The surface covered by the binder lay on the small subunit of acetolactate synthase from the Bacteroidota/Chlorobiota group. It was formed mainly by two helical stretches, whose hydrophobic side chains made a patch bordered by charged and polar residues. The binder was an 81-residue minibinder. All structures and effects reported here came from a model's assessment of the interface, not from measurement.

The target sequence was: MTDPEIPSAESSHILTIKVSNSFNALARIAGLFSGRGFNIDSISIGESERPETASCTITTHGDTRIVEQITRQLDKLVDIEEVSDLTNEPHVSRELALIKVAAPPETRSEIMQIANIFRSNIVDISPATLTIEITGNRNKVDACIGMLRPFGLKEVARTGMIAMPREYQGSV

The starting design was: SEEKKYKDLLLALYQVLKYALEFDMSKKALNKMVSLVQQLRKGDSISSVRKELQQFVKDNGISVSYFKDERVRAVLNDFNN

This is the structural model for those sequences.
């Protein structure tokens, strides 16, 4: 029952966090969100440009004031080197998804046409399924899944968003 | 034929969806295009889905001349220009 006309009280947020390369840091981050009753929509973490640190991207939705409080609490943790809220800043973002879809002979060509429109790749084939790899922003990935859903989604695996600040206002 | 009308409309839907992806249109716009394809597949009337597609193109300021395929242009126009 969300009302899209009230965005300031409940909105989407993109946080990037640079952490010491520690499994304890991930548990503490998750605990902060869980402890305040926030749903994490996605979390992605991997090694950064420095081998002792990791880059973490979290997407969430909720009360902007509470997200700001969480951001301040994250910034106080000893394992957190930096927290940035990219929600309203210029940024680049991507997500990869693997989508296994039912593809018997009678629908297979249409599924392949959809994959082509989304500039995605077929990465696995069986007599009854196709597995599609798509990379793009959240809207593109969501639209692709939506187009494929009526055929029967067998499995979807998503990395979640990764994001970083944009340095130039030109094309990429 | 009705089969040709269906195929031409589906082609037009895909080309407009491709446009929406290429020009990074909003989540609302992409969701609308996905919905129109699904409506056609569920058996909603060809004329009803075509009218909604035409309205989408108009509402978003999309030039019909962008699309080079004459079948697509015919679907998007109300009559032969």
């Amino acid at each position: 029952m969300t009302d899209p006309e009230i965005p300031s009280a409940e909105s989407s947020h993109i946080l990037t966090i640079k952490v010491s390369n520690s499994f304890n840091a991930l548990a503490r981050i998750a605990g902060l969100f869980s402890g305040r009753g926030f749903n994490i929509d996605s979390i992605s973490i991997g090694e950064s440009e420095r081998p002792e640190t990791a880059s973490c991207t979290i997407t969430t939705h909720g009360d902007t004031r509470i997200v700001e409080q969480i951001t301040r609490q994250l910034d106080k943790l000893v394992d957190i080197e930096e927290v940035s809220d990219l929600t309203n800043e210029p940024h680049v973002s991507r997500e990869l998804a693997l989508i296994k879809v039912a593809a018997p002979p009678e629908t297979r060509s249409e599924i392949m046409q959809i994959a082509n429109i989304f500039r995605s790749n077929i990465v696995d084939i069986s007599p009854a399924t196709l597995t599609i790899e798509i990379t793009g922003n959240r809207n593109k990935v969501d639209a692709c899944i939506g187009m494929l859903r009526p055929f029967g989604l067998k499995e979807v695996a998503r990395t979640g968003m990764i994001a970083m600040p944009r340095e130039y206002q030109g094309s990429v | 034929s009705e089969e040709k009308k269906y195929k031409d409309l589906l082609l037009a839907l895909y080309q407009v969806l491709k446009y929406a992806l290429e020009f990074d249109m909003s989540k609302k716009a992409l969701n609308k295009m996905v919905s129109l394809v699904q409506q056609l597949r569920k058996g909603d009337s060809i004329s009803s889905v075509r009218k909604e597609l035409q309205q989408f193109v108009k509402d978003n300021g999309i030039s019909v001349s962008y699309f080079k395929d004459e079948r697509v242009r015919a679907v998007l126009n109300d009559f032969n220009n």

Binder helix 1 lay across target I117 and F118, helix 2 ran along target A143 and G146, and both reached target M147. Below, all mutations belong to the binder and all residues numbered above 100 to the target. Each candidate was made from and compared with the baseline, the best design up to that point.

The first candidate, L17Q/K18F, altered neighbouring positions in helix 1, where L17 rested against F118 and M147 and K18 only grazed I117. The pair was predicted to destabilize the complex severely, and no reliable pose emerged. Placing a polar amide against hydrophobic side chains was a plausible cause, although the two mutations could not be separated.

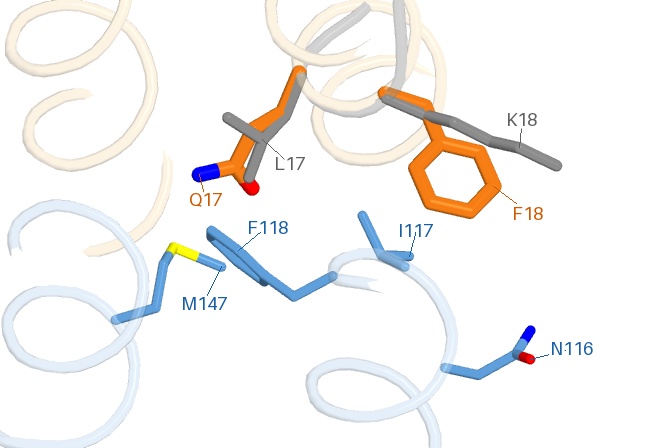
L17Q/K18F is shown with old side chains in gray, new ones in orange, and target N116, I117, F118 and M147 in blue. Here and below, any dashes link polar atoms that lie close in one sampled model; some don't hold up in repeat predictions, and the text doesn't count them.

Y14I replaced a helix 1 tyrosine that hydrogen-bonded to E110 and lay against Q113, I117 and M147. A large destabilization was predicted, and the binder could not be placed with confidence. The shorter, β-branched isoleucine probably could not cover the surface spanned by an aromatic ring.

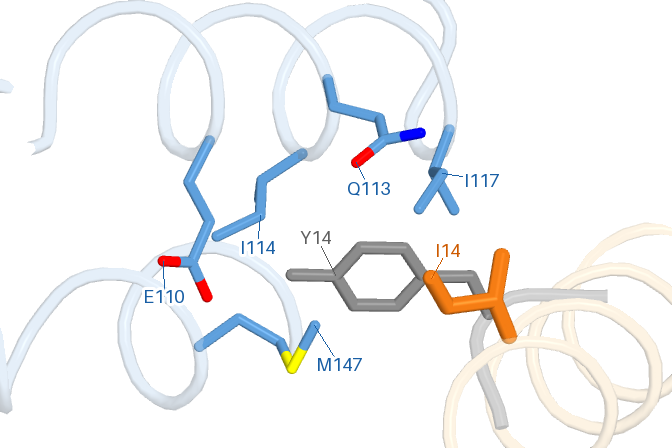
Y14I is shown with target E110, Q113, I114, I117 and M147.

Further along helix 1, L21K put lysine in place of a leucine that contacted I117, F118 and K140. This mutation was predicted to destabilize the complex greatly and left the pose uncertain. A positive charge may have been poorly accommodated between the hydrophobic patch and the target's own K140.

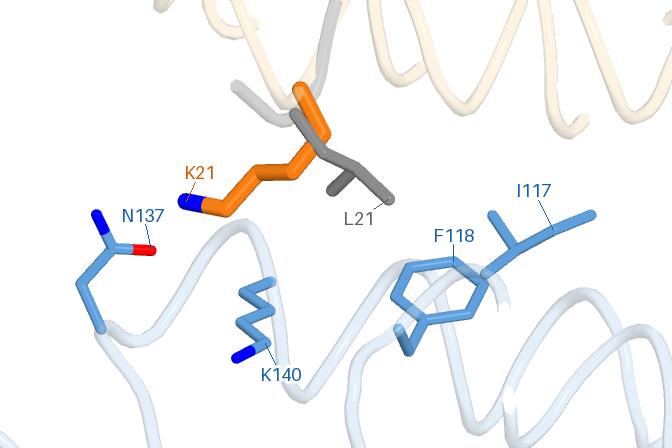
L21K appears beside target I117, F118, N137 and K140.

E22D shortened a helix 1 glutamate that had no consistent contact with the target. It was predicted to stabilize the complex and became part of the baseline. D22 formed a salt bridge with R119, while binder K18 came close to the same arginine despite their like charges. Either the ion pair or the better fit of a shorter side chain could have accounted for the gain.

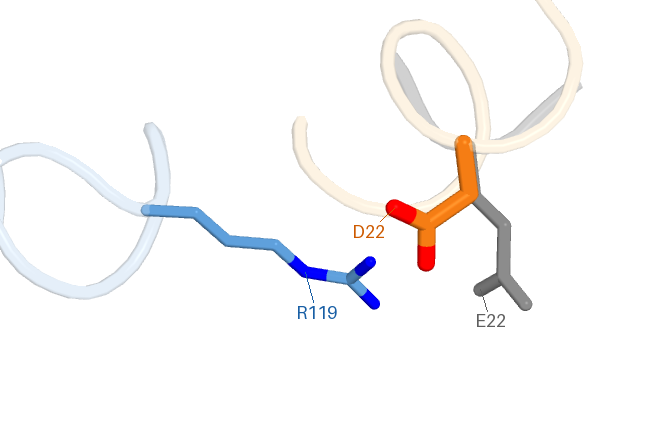
E22D is shown with target R119.

In helix 2, V34Q changed a valine seated against A143, G146 and M147. The prediction was a less stable complex. Q34 hydrogen-bonded to the backbone of A143 and still touched A143 and M147, but no longer G146. The new bond apparently did not compensate for losing a compact, nonpolar side chain.

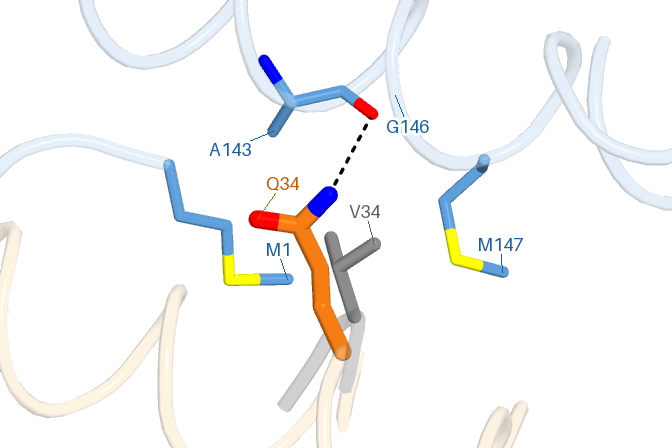
V34Q is drawn with target A143, G146 and M147.

D22N removed the charge from the aspartate paired with R119. Predicted stability was essentially unchanged, and the baseline kept D22. Asparagine made only glancing contact with R119, which suggested that the advantage over glutamate owed more to side-chain length than to the salt bridge.

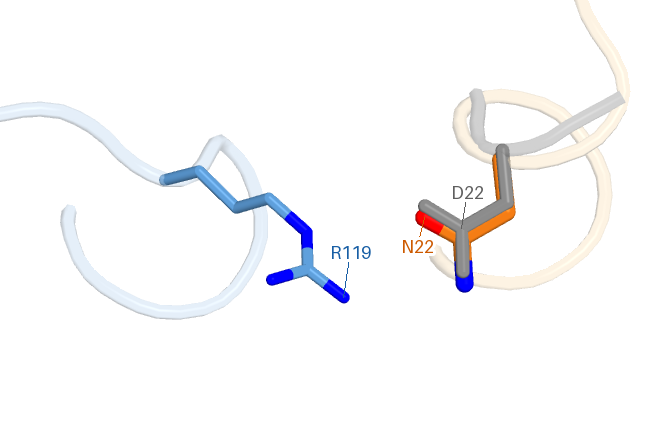
D22N appears with target R119.

L21I/V37Y changed both helices: L21 had contacted I117, F118 and K140, and V37 had touched only M147. Together the mutations were predicted to stabilize the complex greatly, and both entered the baseline. I21 lay against F118 and K140, while Y37 kept M147, reached I114 and hydrogen-bonded to E110. Binder Q38 lost contact with P150. Tyrosine's longer reach offered a possible explanation, but this candidate alone could not apportion the gain.

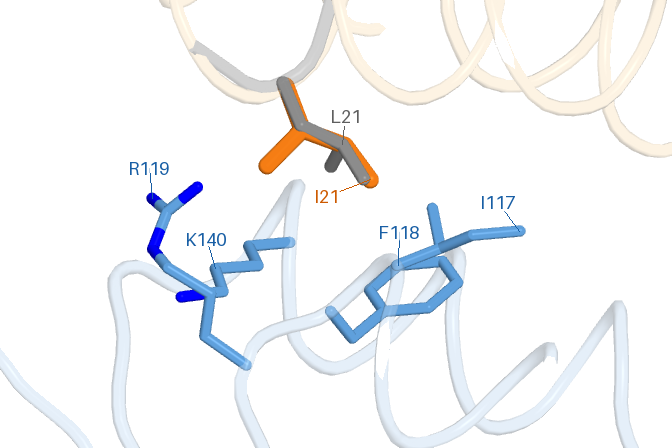
The L21I mutation is shown with target I117, F118, R119 and K140.

L17N/I21A replaced two helix 1 residues that shared F118, with L17 also touching I117 and M147 and I21 touching K140. The complex was predicted to be far less stable, and no dependable pose was found. Making one side chain polar and trimming the other probably removed too much hydrophobic cover from F118, though their individual effects were unresolved.

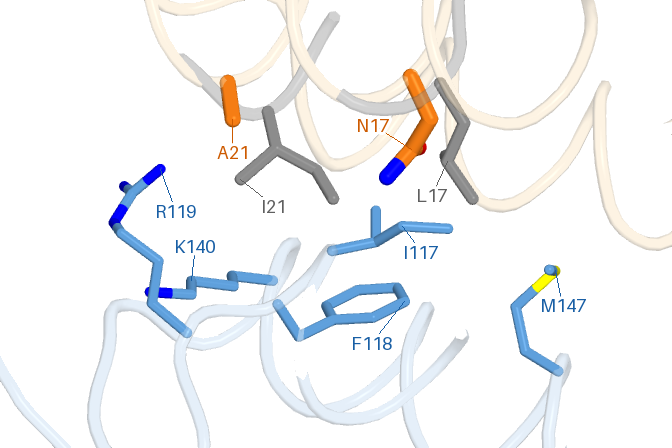
L17N/I21A is drawn with target I117, F118, R119, K140 and M147.

In the loop between the helices, M25Y exchanged a methionine that merely brushed N139. It had little predicted effect on stability and was not retained. Tyrosine likewise only skimmed N139, and binder K27 lost its contact with that residue. Position 25 seemed too peripheral for the ring to matter.

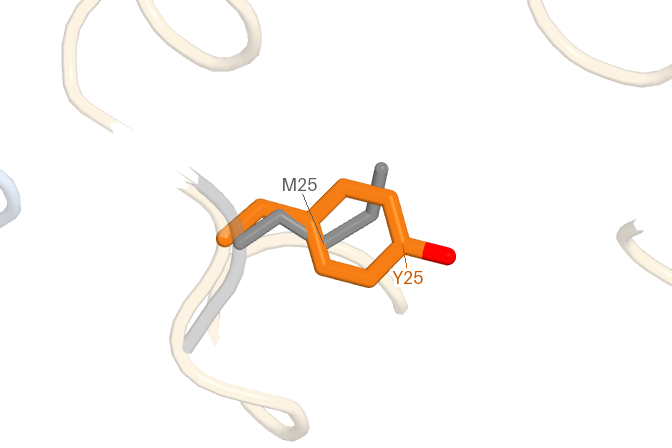
M25Y is shown with no target residue near enough to be drawn.

V34T substituted a hydroxyl for one methyl group of the valine facing A143, G146 and M147. The mutation was predicted to destabilize the complex strongly. T34 retained A143 and M147 but lost G146, as glutamine had. Because threonine and valine are similar in shape, the likely cost was burying a polar group.

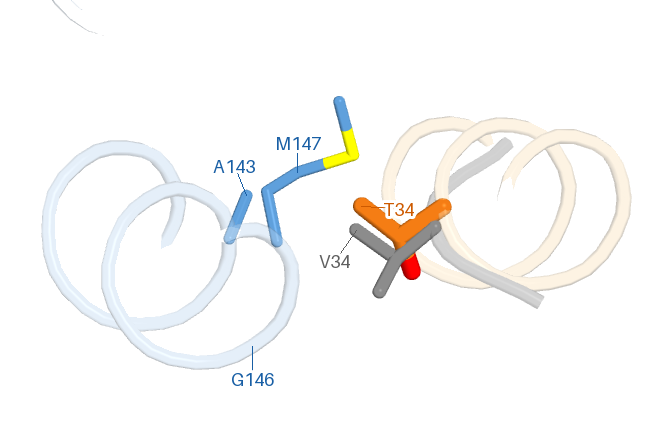
V34T appears beside target A143, G146 and M147.

I21L restored leucine where isoleucine contacted F118 and K140. The prediction showed no appreciable change in stability, so I21 stayed. Leucine touched both residues and I117. Since this candidate still carried Y37, it identified V37Y as the source of the earlier double mutation's benefit.

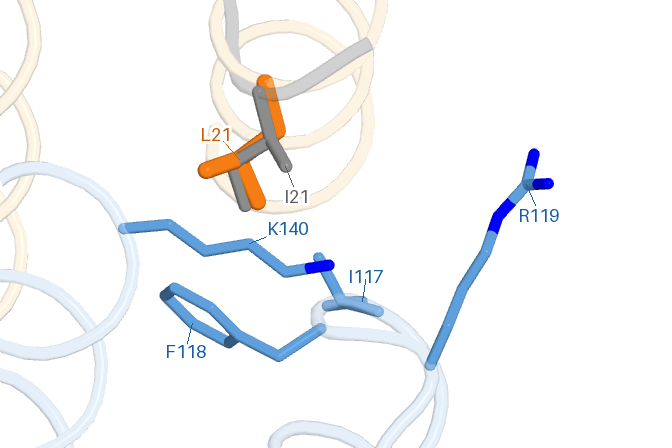
I21L is shown with target I117, F118, R119 and K140.

Y37M removed the helix 2 tyrosine that hydrogen-bonded to E110 and lay against I114 and M147. Severe destabilization was predicted, with no trustworthy placement of the binder. Hydrophobic character alone seemed insufficient here, since flexible methionine supplied neither the rigid ring nor the hydroxyl.

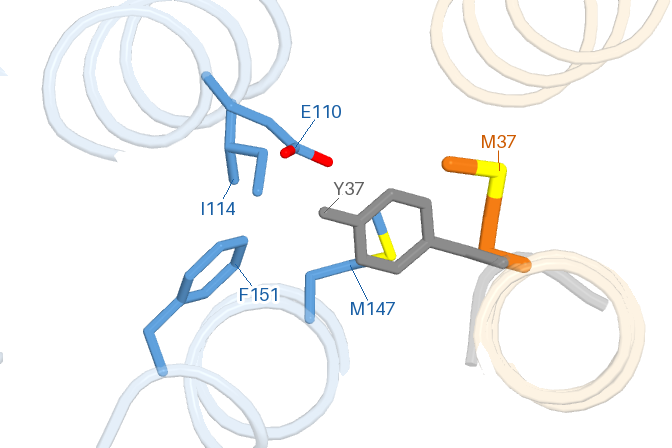
Y37M is drawn with target E110, I114, M147 and F151.

K18D reversed the charge of the helix 1 lysine that sat near the positively charged R119. It was predicted to destabilize the complex, even though D18 formed a salt bridge with R119 and binder I21 gained contact with I117. These contacts did not explain the loss.

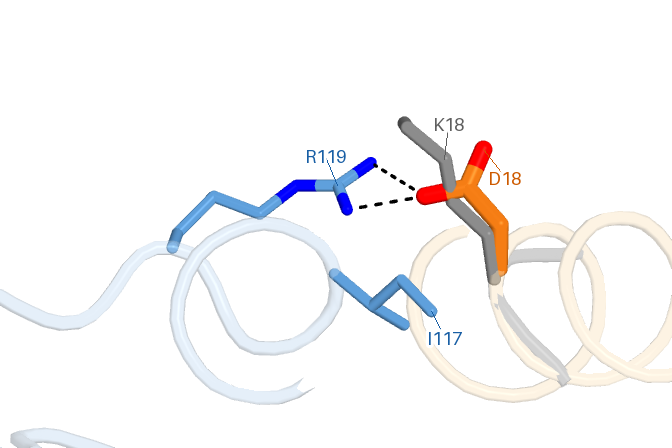
K18D appears with target I117 and R119.

R41L replaced a helix 2 arginine that formed a salt bridge with E110 and leaned on F151. The complex was predicted to be about as stable as before, and R41 was kept. Leucine contacted P150 instead, while binder Y14 regained a hydrogen bond to E110. The salt bridge thus appeared dispensable, perhaps because these contacts offset its loss.

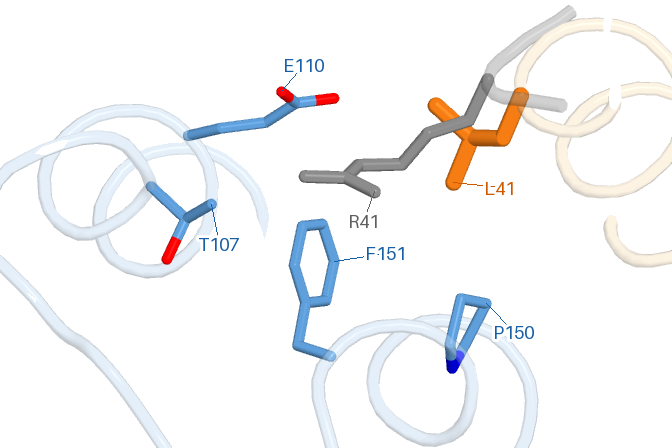
R41L is shown with target T107, E110, P150 and F151.

Y14F removed the hydroxyl from a tyrosine that, in this baseline, touched Q113 and I117 without bonding to E110. The mutation was predicted to stabilize the complex and was carried forward. F14 contacted E110, Q113, I114, I117 and M147, and binder R41 gained P150. With Y37 already bonded to E110, the hydroxyl may have been unnecessary, and its removal probably let the ring settle further into the hydrophobic patch.

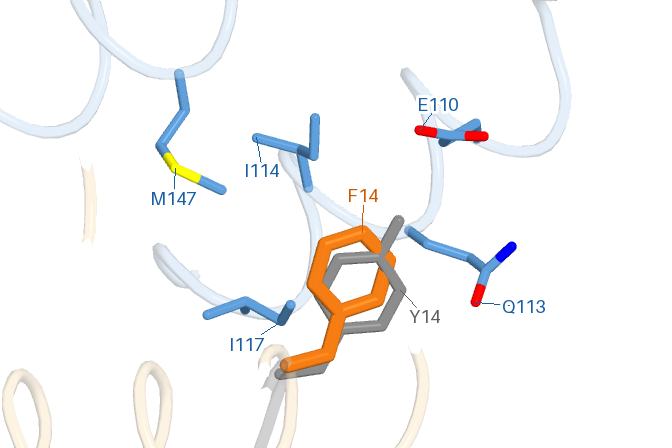
Y14F is drawn with target E110, Q113, I114, I117 and M147.

L10Y/D24S changed a helix 1 leucine that scarcely reached E110 and a loop aspartate that hydrogen-bonded to N137. A much less stable complex was predicted. Y10 lay against E110 and hydrogen-bonded to it, whereas S24 made no lasting contact. Elsewhere in the binder, F14 lost E110, R41 lost P150 and K18 gained I117. Crowding around E110, loss of the loop's bond, or both could have been responsible.

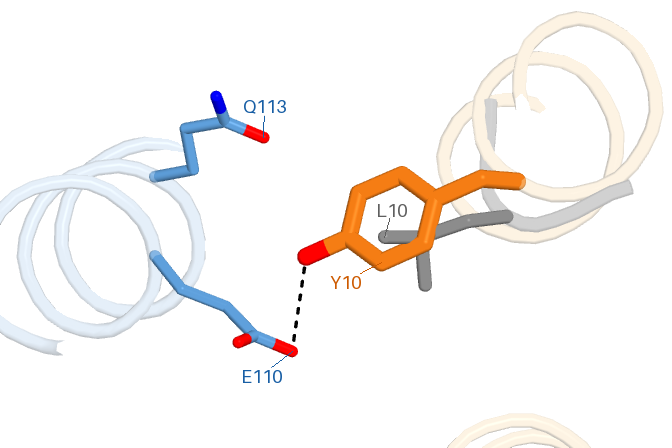
The L10Y mutation appears with target E110 and Q113.

I21H introduced an imidazole ring where isoleucine met I117, F118 and K140. The mutation was roughly neutral for predicted stability and was not adopted. H21 lay against F118 and K140, hydrogen-bonded to the backbone of I117, and bonded through its own backbone to K140. Binder D24 traded its N137 bond for a salt bridge with K140, while K18 gained I117 and L30 lost A143. The site seemed to tolerate a polar, largely uncharged ring that still covered F118.

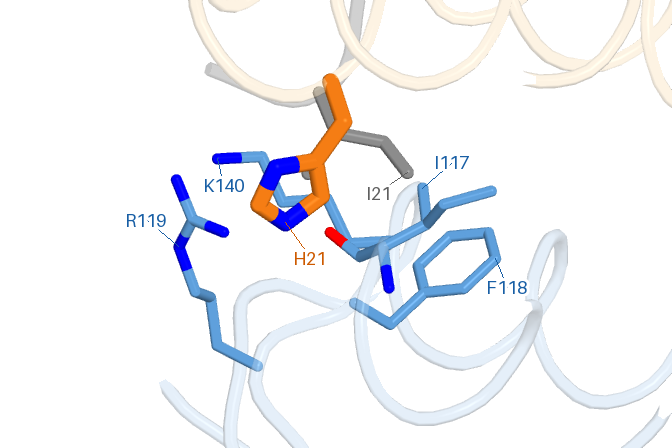
I21H is shown with target I117, F118, R119 and K140.

L30A truncated a helix 2 leucine lying against N139 and A143. This was predicted to destabilize the complex. Alanine hardly reached A143 and no longer met N139, although binder K18 gained contact with I117. Leucine's bulk was probably needed to fill this edge of the interface.

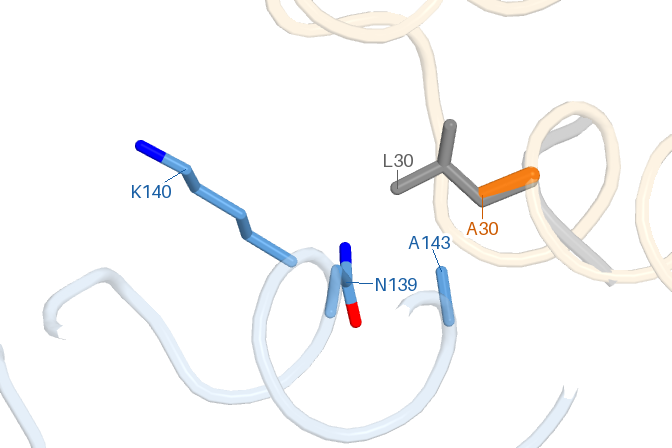
L30A is drawn with target N139, K140 and A143.

The best design overall carried Y14F/L21I/E22D/V37Y. It had a confidently modelled interface and was predicted to form a far more stable complex than the starting design.

Its sequence was: SEEKKYKDLLLALFQVLKYAIDFDMSKKALNKMVSLYQQLRKGDSISSVRKELQQFVKDNGISVSYFKDERVRAVLNDFNN

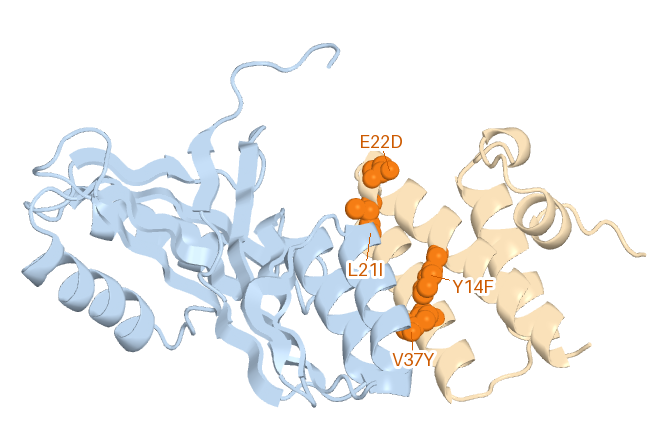
The whole final complex is shown with the target in pale blue, the binder in pale orange, and side chains that differ from the start as orange spheres.

Against this target, the predictions favored a binder that covered I114, I117, F118 and M147 with closely fitting hydrophobic side chains. Two aromatic positions stood out: phenylalanine at 14 for broad packing, and tyrosine at 37 to combine packing with a hydrogen bond to E110. Helix 2 also did best with nonpolar valine at 34 and a full-sized leucine at 30. Leucine at 17 appeared worth keeping, although it was changed only in double mutants, and position 21 accepted leucine, isoleucine or histidine. At the rim, a short aspartate or asparagine suited position 22, while salt bridges were a poor guide to predicted stability. The predictions argued against replacing the rings at 14 and 37 with aliphatic chains, placing polar groups at 34 and probably 17, truncating position 30, and introducing lysine at 21 or aspartate at 18.